# Side-chain swaps in a nanobody against 5-formyltetrahydrofolate cyclo-ligase

A site that mixes exposed strand backbone, hydrophobic side chains and charges of both signs poses a chemical problem: a binder must replace the water around polar groups while fitting the nonpolar surface between them. Here that site lay on 5-formyltetrahydrofolate cyclo-ligase from a Porticoccaceae bacterium, and the binder was a 120-residue nanobody.

Target sequence: MSGDDMRRELRIKRNKLTSLEQQHSANVLARLISDEQLLNNVKNIGIYLENDGEIGTSHIINMALKSNVSCFLPVLDFTAQNNLCFVLYDKGTPLNKNKFGILEPSLNEKNSIDPAKLDVIFLPVVGFDRSGSRLGMGGGYYDRALEFTKLHKLDKPKLVGLAHSIQEIKSIHRQVWDVPINFIATEKEIICVKQR

Starting nanobody: QVQLQESGGGLVQAGGSLRLSCAASGSTGRLISMDWDRQAPGKQRELVATIDDDGNTDYADSVKGRFTISRDNAKNTVYLQMNSLKPEDTAVYYCNALFQPRKHLSEAYWGQGTQVTVSS

Predicted starting complex, target first:
Amino acid sequence: MSGDDMRRELRIKRNKLTSLEQQHSANVLARLISDEQLLNNVKNIGIYLENDGEIGTSHIINMALKSNVSCFLPVLDFTAQNNLCFVLYDKGTPLNKNKFGILEPSLNEKNSIDPAKLDVIFLPVVGFDRSGSRLGMGGGYYDRALEFTKLHKLDKPKLVGLAHSIQEIKSIHRQVWDVPINFIATEKEIICVKQR
Amino acid sequence: QVQLQESGGGLVQAGGSLRLSCAASGSTGRLISMDWDRQAPGKQRELVATIDDDGNTDYADSVKGRFTISRDNAKNTVYLQMNSLKPEDTAVYYCNALFQPRKHLSEAYWGQGTQVTVSS
């Protein structure tokens, strides 16, 4: 099965989850994130608003904001070198749909952050295996934006892939350009990847 | 903190055999599975063989019948017996172990790799 066929199959599978299942999974995911202390001693996080049947992030965002952690959302900026910027978000921030139908805050010079300054970045994955390999959306936006994590001996940001447990596959062939992640978190468990 | 020590790599002529070892130390939970992966120059890393805590094994089609994964629980060590080696088996071989220290947390560890070179 090709990577594109696998992505399609997994997206169909997660989009069959009911609204109640999605709400339950999002709640449990945030609880596991808290229980395993992934937000301890952090000031700034990168996160996203779920789309296309992705596991919900609202409970993680709420938990972070309640603890005075700043949340930054990805914004497509084709004038930027990496085509992706991280922009400050809270409950009062106005959002607009981009060309792909994804809600974004407005980008300006004062509200973005260098992703190297983030303590934790939560990113969506389409598939994962238990060794910590992931299958992304195929556009490479996160891999390009986070390439710097491969080129430097950095303690942060910690990269956390979020998925529903049904998005697990047996084995993923890792690409040379794939950015390694530190954790995969689902509504059932967190997998900590100890090696690059 | 778990450490994985791979050994047994080297240079061998086509048709020859090698036995790789991966010893785990410092474990803090139940060992769920151990895998061998390989990465040839310019190619993607691929799964070669896996063994779980019940002793069930699985293999990549390219090595089935030639490679055997086995496990010595007393030594906390996994072996990869590689027979009938071909030049296309040339790669760095990596050990990967999955531990579960508690119910909702799994930890995946990778070794540093050992070079296997098969000359024609």

All structures and effects on binding described here were computed, not measured at the bench. Numbering runs sequentially along each chain rather than following an antibody scheme. Every swap was made in the nanobody, and each variant was compared with the reference, the best design up to that point.

## 1. L98P

L98P, in CDR3, scored below the reference, the starting design. Leucine had rested against target R130, whereas the proline variant could not be placed with confidence. Proline shortens the side chain, removes the backbone NH and restricts the chain, any of which may have contributed.

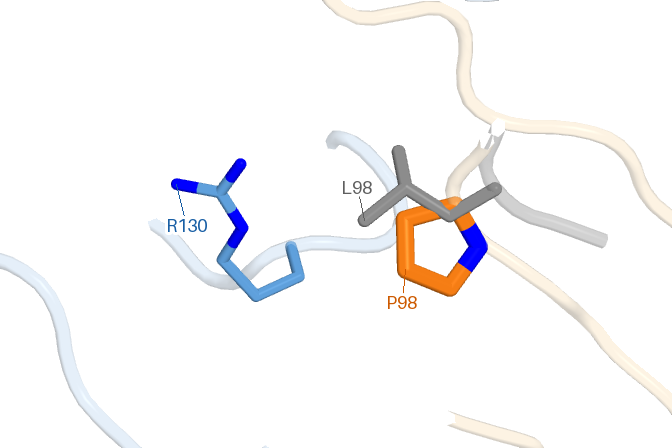
L98P near target R130, with the old side chain gray, the new one orange and the target blue. Only one of the repeated predictions is pictured each time, with dashes for its possible hydrogen bonds; some don't hold up in repeat predictions, and the text doesn't count them.

## 2. L105N

With L105N, also in CDR3, the design scored far below the reference. Leucine had packed against target I190, and the variant had no reliable binding mode. A polar amide was probably a poor partner for that hydrophobic side chain.

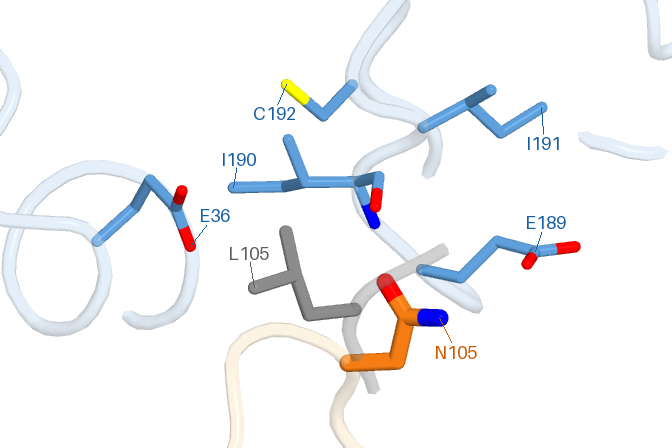
L105N with target E36, E189, I190, I191 and C192.

## 3. L105F

L105F scored above the reference. Where leucine had reached only target I190, phenylalanine also touched target E36 and C192. The broad ring apparently covered more of the surface between helix and strand, and it was carried forward.

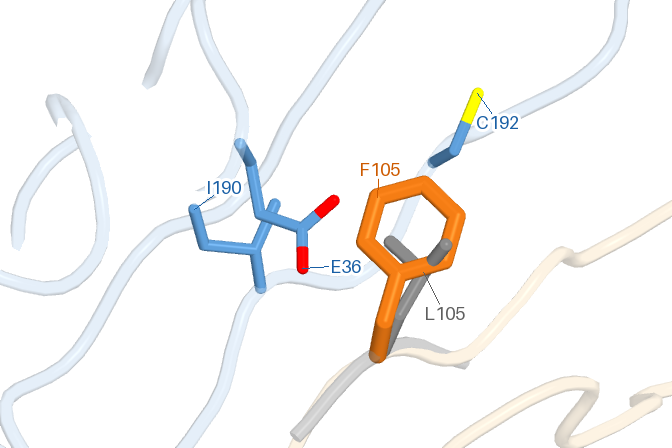
L105F beside target E36, I190 and C192.

## 4. Y109T

The CDR3 swap Y109T scored below the reference. Threonine still touched target K194, as tyrosine had, and framework Y94 gained a contact with target R196. Those contacts did not explain the drop, though a ring may cover lysine's long hydrocarbon stem better than threonine can.

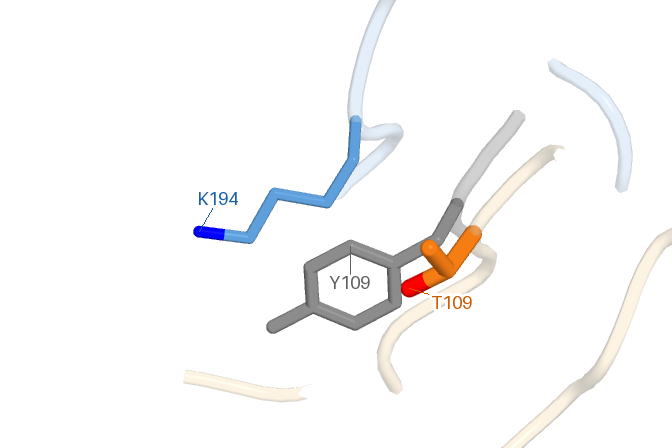
Y109T next to target K194.

## 5. Y109Q

Y109Q left the design scoring far below the reference. Tyrosine's packing against target K194 gave way to an uncertain placement of the nanobody. Threonine and glutamine can both form hydrogen bonds, so tyrosine's advantage more likely lay in its ring.

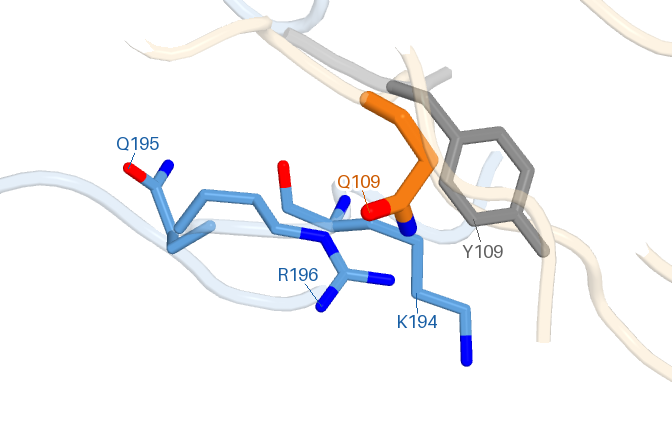
Y109Q laid onto the earlier design's pose, with target K194, Q195 and R196.

## 6. A108Q

A108Q, in CDR3, scored about level with the reference. Alanine had touched target S131 and paired its backbone with target C192 and K194. Glutamine kept the first two contacts and hydrogen-bonded to the backbone of target R130 and K194, but lost the main-chain pairing with K194.

Elsewhere, nanobody E107 and W110 gained contacts while Q44, S106 and Y109 lost some. The gains and losses seemed to cancel, and the swap was not kept.

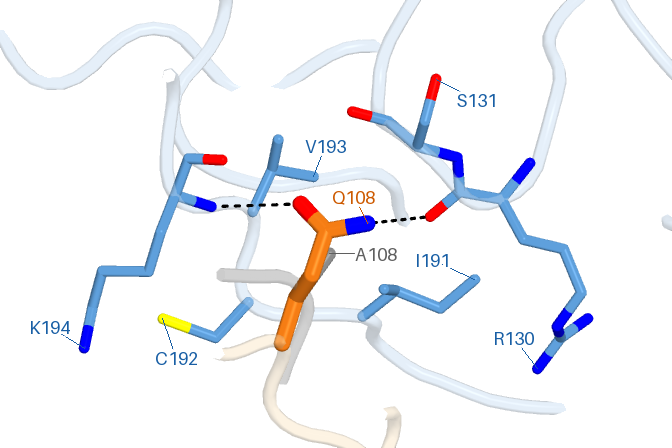
A108Q among target R130, S131, C192 and K194.

## 7. S106R and A108V

Together, the CDR3 swaps S106R and A108V scored above the reference. Serine had hydrogen-bonded to target E189 and touched target I191. Arginine gave up the I191 contact but lay along E189 and formed a salt bridge, keeping the backbone bonds to target I190 and C192.

Valine preserved alanine's contacts with target S131, C192 and K194. Both the charge pairing and valine's preference for strand geometry were plausible benefits, but neither swap was tested alone. Both were carried forward.

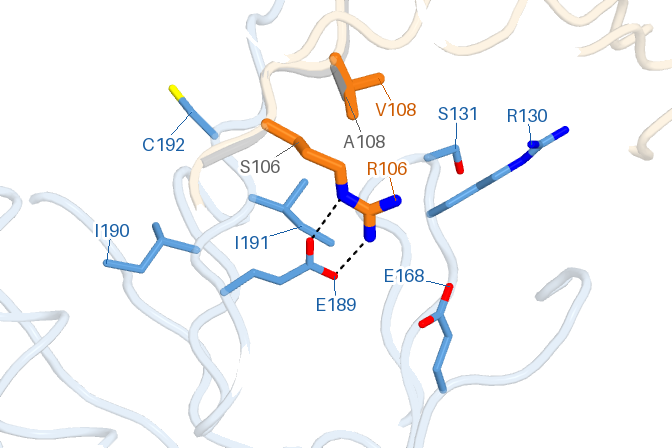
S106R and A108V with target S131, E189, I190 and C192.

## 8. D58G and V108D

Combining D58G in CDR2 with V108D gave a variant that scored far below the reference and had no dependable pose. Glycine removed the carboxylate that had paired with target K170. Aspartate put a charge where valine had sat against target S131, beside the paired backbones. Either change could have been responsible.

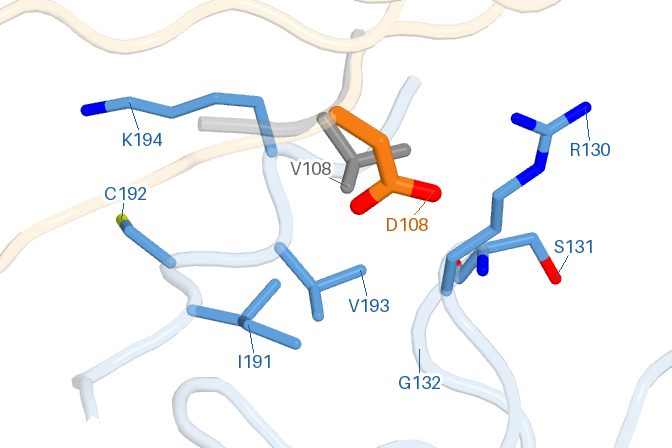
V108D laid onto the earlier design's pose, near target S131, C192 and K194.

## 9. T50S and E107D

The variant carrying T50S in CDR2 and E107D in CDR3 scored below the reference. Threonine had hydrogen-bonded to target R130, but serine made no lasting contact. Aspartate retained glutamate's packing and salt bridge with target K194, while nanobody F105 lost a contact it had by then made with target F183. Each swap trimmed one carbon, perhaps loosening the fit, but their effects could not be separated.

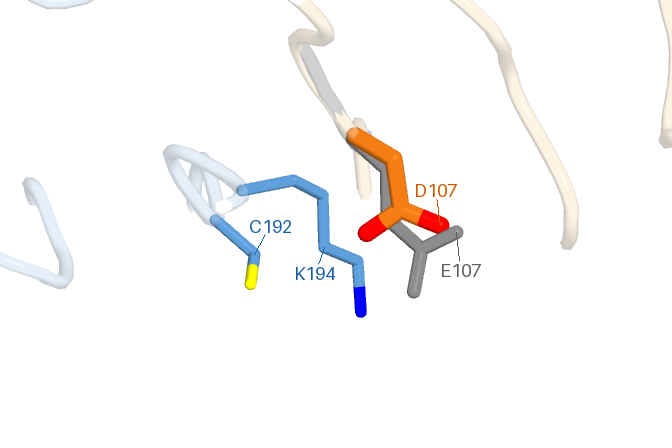
E107D with target C192 and K194.

## 10. I32L

I32L, in CDR1, scored much the same as the reference and was not retained. Neither isomer touched the target consistently, which fitted the lack of change.

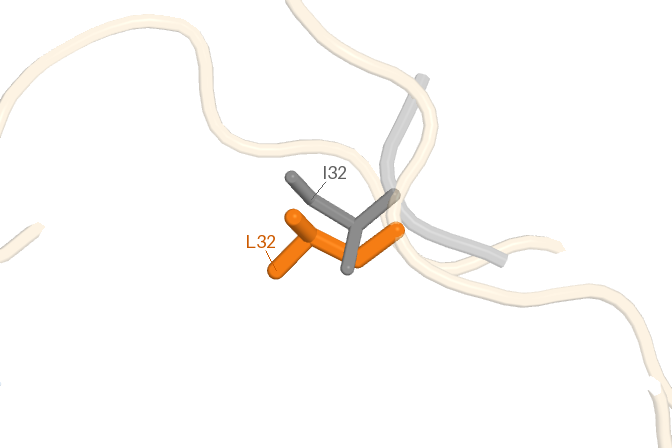
I32L, with no target residue close enough to draw.

## 11. F105L and Y109L

F105L with Y109L scored far below the reference. Phenylalanine had touched target E36, F183, I190 and C192, and leucine kept only I190. At 109, leucine still met target K194. Framework Q44 lost its packing on target H173 and Q175, and L47 came away from target S171.

The result agreed with the earlier preferences for a ring at each position, although it could not apportion the loss.

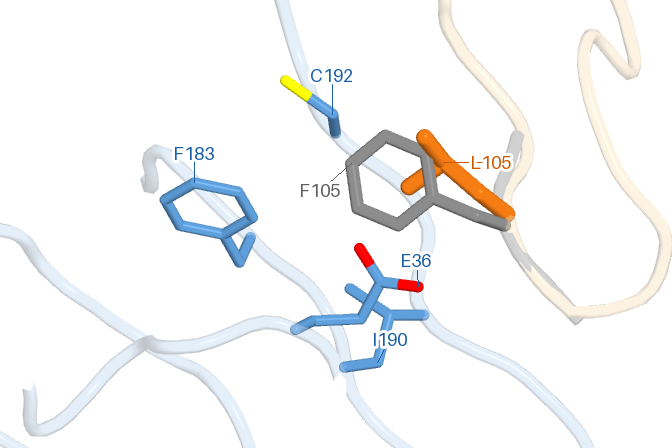
F105L with target E36, F183, I190 and C192.

## 12. G29F

The score stayed near the reference with G29F in CDR1. Like glycine, phenylalanine found no stable partner on the target, so an added ring apparently offered little here. Glycine stayed.

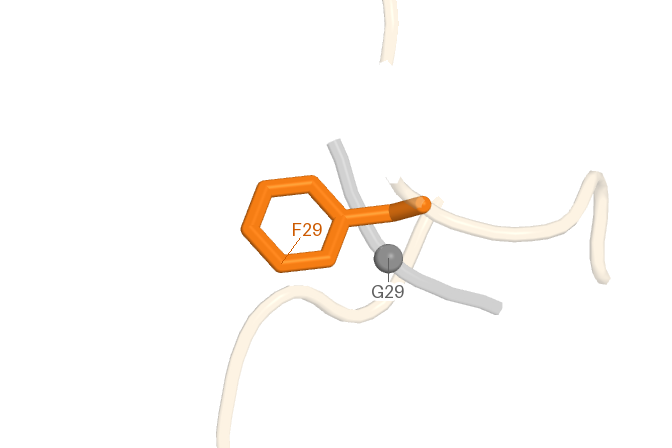
G29F, with no target residue within drawing range.

## 13. D54R

D54R, a charge reversal in CDR2, scored on a par with the reference and was set aside. Neither side chain engaged the target steadily, suggesting that charge mattered little here.

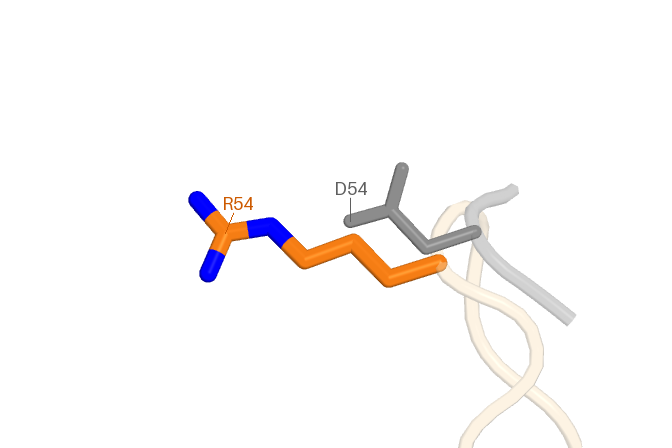
D54R, with no target residue near enough to show.

## 14. F105V

F105V scored below the reference. Valine kept the contact with target E36 but lost F183, I190 and C192, while nanobody E107 picked up target C192. Hydrophobic character alone seemed insufficient at 105 without the size to span the patch.

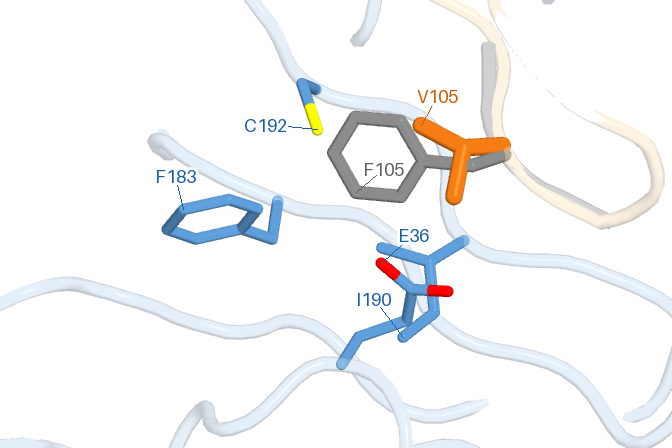
F105V facing target E36, F183, I190 and C192.

## 15. R106S and V108L

Paired, R106S and V108L scored far below the reference. The pose shifted and the strand pairing slid along the target. Position 106 exchanged backbone partners I190 and C192 for C192 and K194, while position 108 moved from C192 and K194 to K194 and R196.

Serine hydrogen-bonded to the backbone of target R130, but the salt bridge to target E189 and the packing on target S131 disappeared. So did nanobody D58's bridge to target K170 and Q44's contact with target H173. Serine had held the original alignment in earlier designs, so leucine or the combination may have caused the slip.

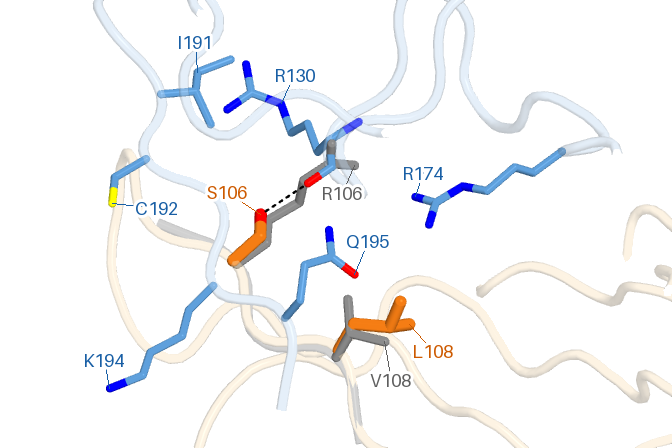
R106S and V108L, with the old binder laid onto the new pose, near target R130, C192 and K194.

## 16. P101V

With P101V in CDR3, the design scored above the reference and took its place. Neither residue made a persistent target contact, but framework R45 gained a backbone hydrogen bond with target R174. Removing proline's constraint may have let the nanobody settle differently, though local contacts offered no explanation.

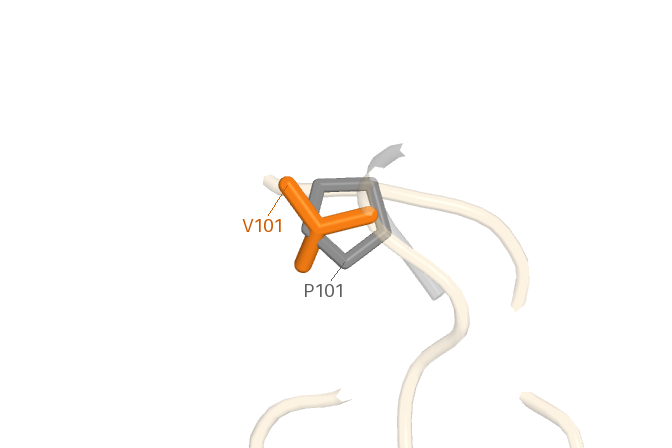
P101V, with no target residue close enough to appear.

## 17. G29F and D54R

G29F and D54R together scored about even with the reference, as each had alone, and were not kept. Both positions remained without steady target contacts. The backbone bond between nanobody R45 and target R174 disappeared, which cast doubt on it as the source of the preceding gain.

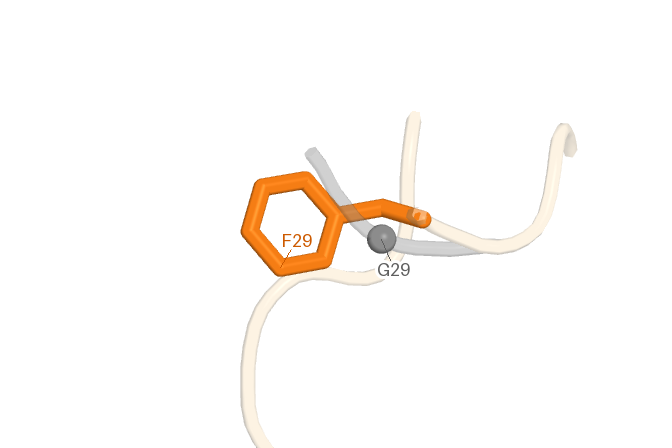
G29F, with no target residue near enough to draw.

## What the predictions favor

The best design was variant 16, carrying P101V, L105F, S106R and A108V. It scored far above the start, and its predicted interface was moderately confident.

Final nanobody: QVQLQESGGGLVQAGGSLRLSCAASGSTGRLISMDWDRQAPGKQRELVATIDDDGNTDYADSVKGRFTISRDNAKNTVYLQMNSLKPEDTAVYYCNALFQVRKHFREVYWGQGTQVTVSS

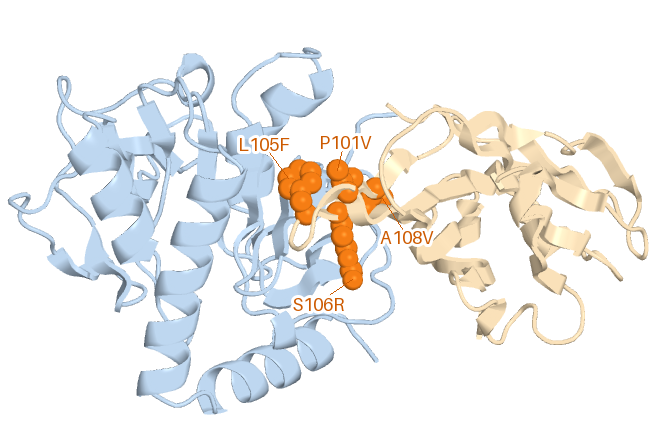
The final complex, with the target pale blue, the binder pale orange and the changed side chains as orange spheres.

The predictions favored a CDR3 running alongside the target's strand, with the backbone of nanobody 104, 106 and 108 bonded to target I190, C192 and K194. The clearest side-chain preferences were aromatic: F105 over the patch around target F183 and I190, and Y109 against target K194. R106 opposite target E189 and a compact V108 against target S131 were favored as a pair, and valine was preferred to proline at 101.

Around this core, nanobody R102, E107 and D58 supplied opposite charges to target E36, K194 and K170, while T50 and L98 met target R130. Framework residues 44 to 47 lay against the target loop around H173. Most of these contacts were not tested individually.

The predictions argued against proline at 98, smaller or polar replacements for the rings at 105 and 109, and shortening 50 and 107 together. Aspartate and leucine at 108 were suspect, though each came with a second swap. The changes tried at 29, 32 and 54, which lacked steady target contacts, offered no predicted benefit.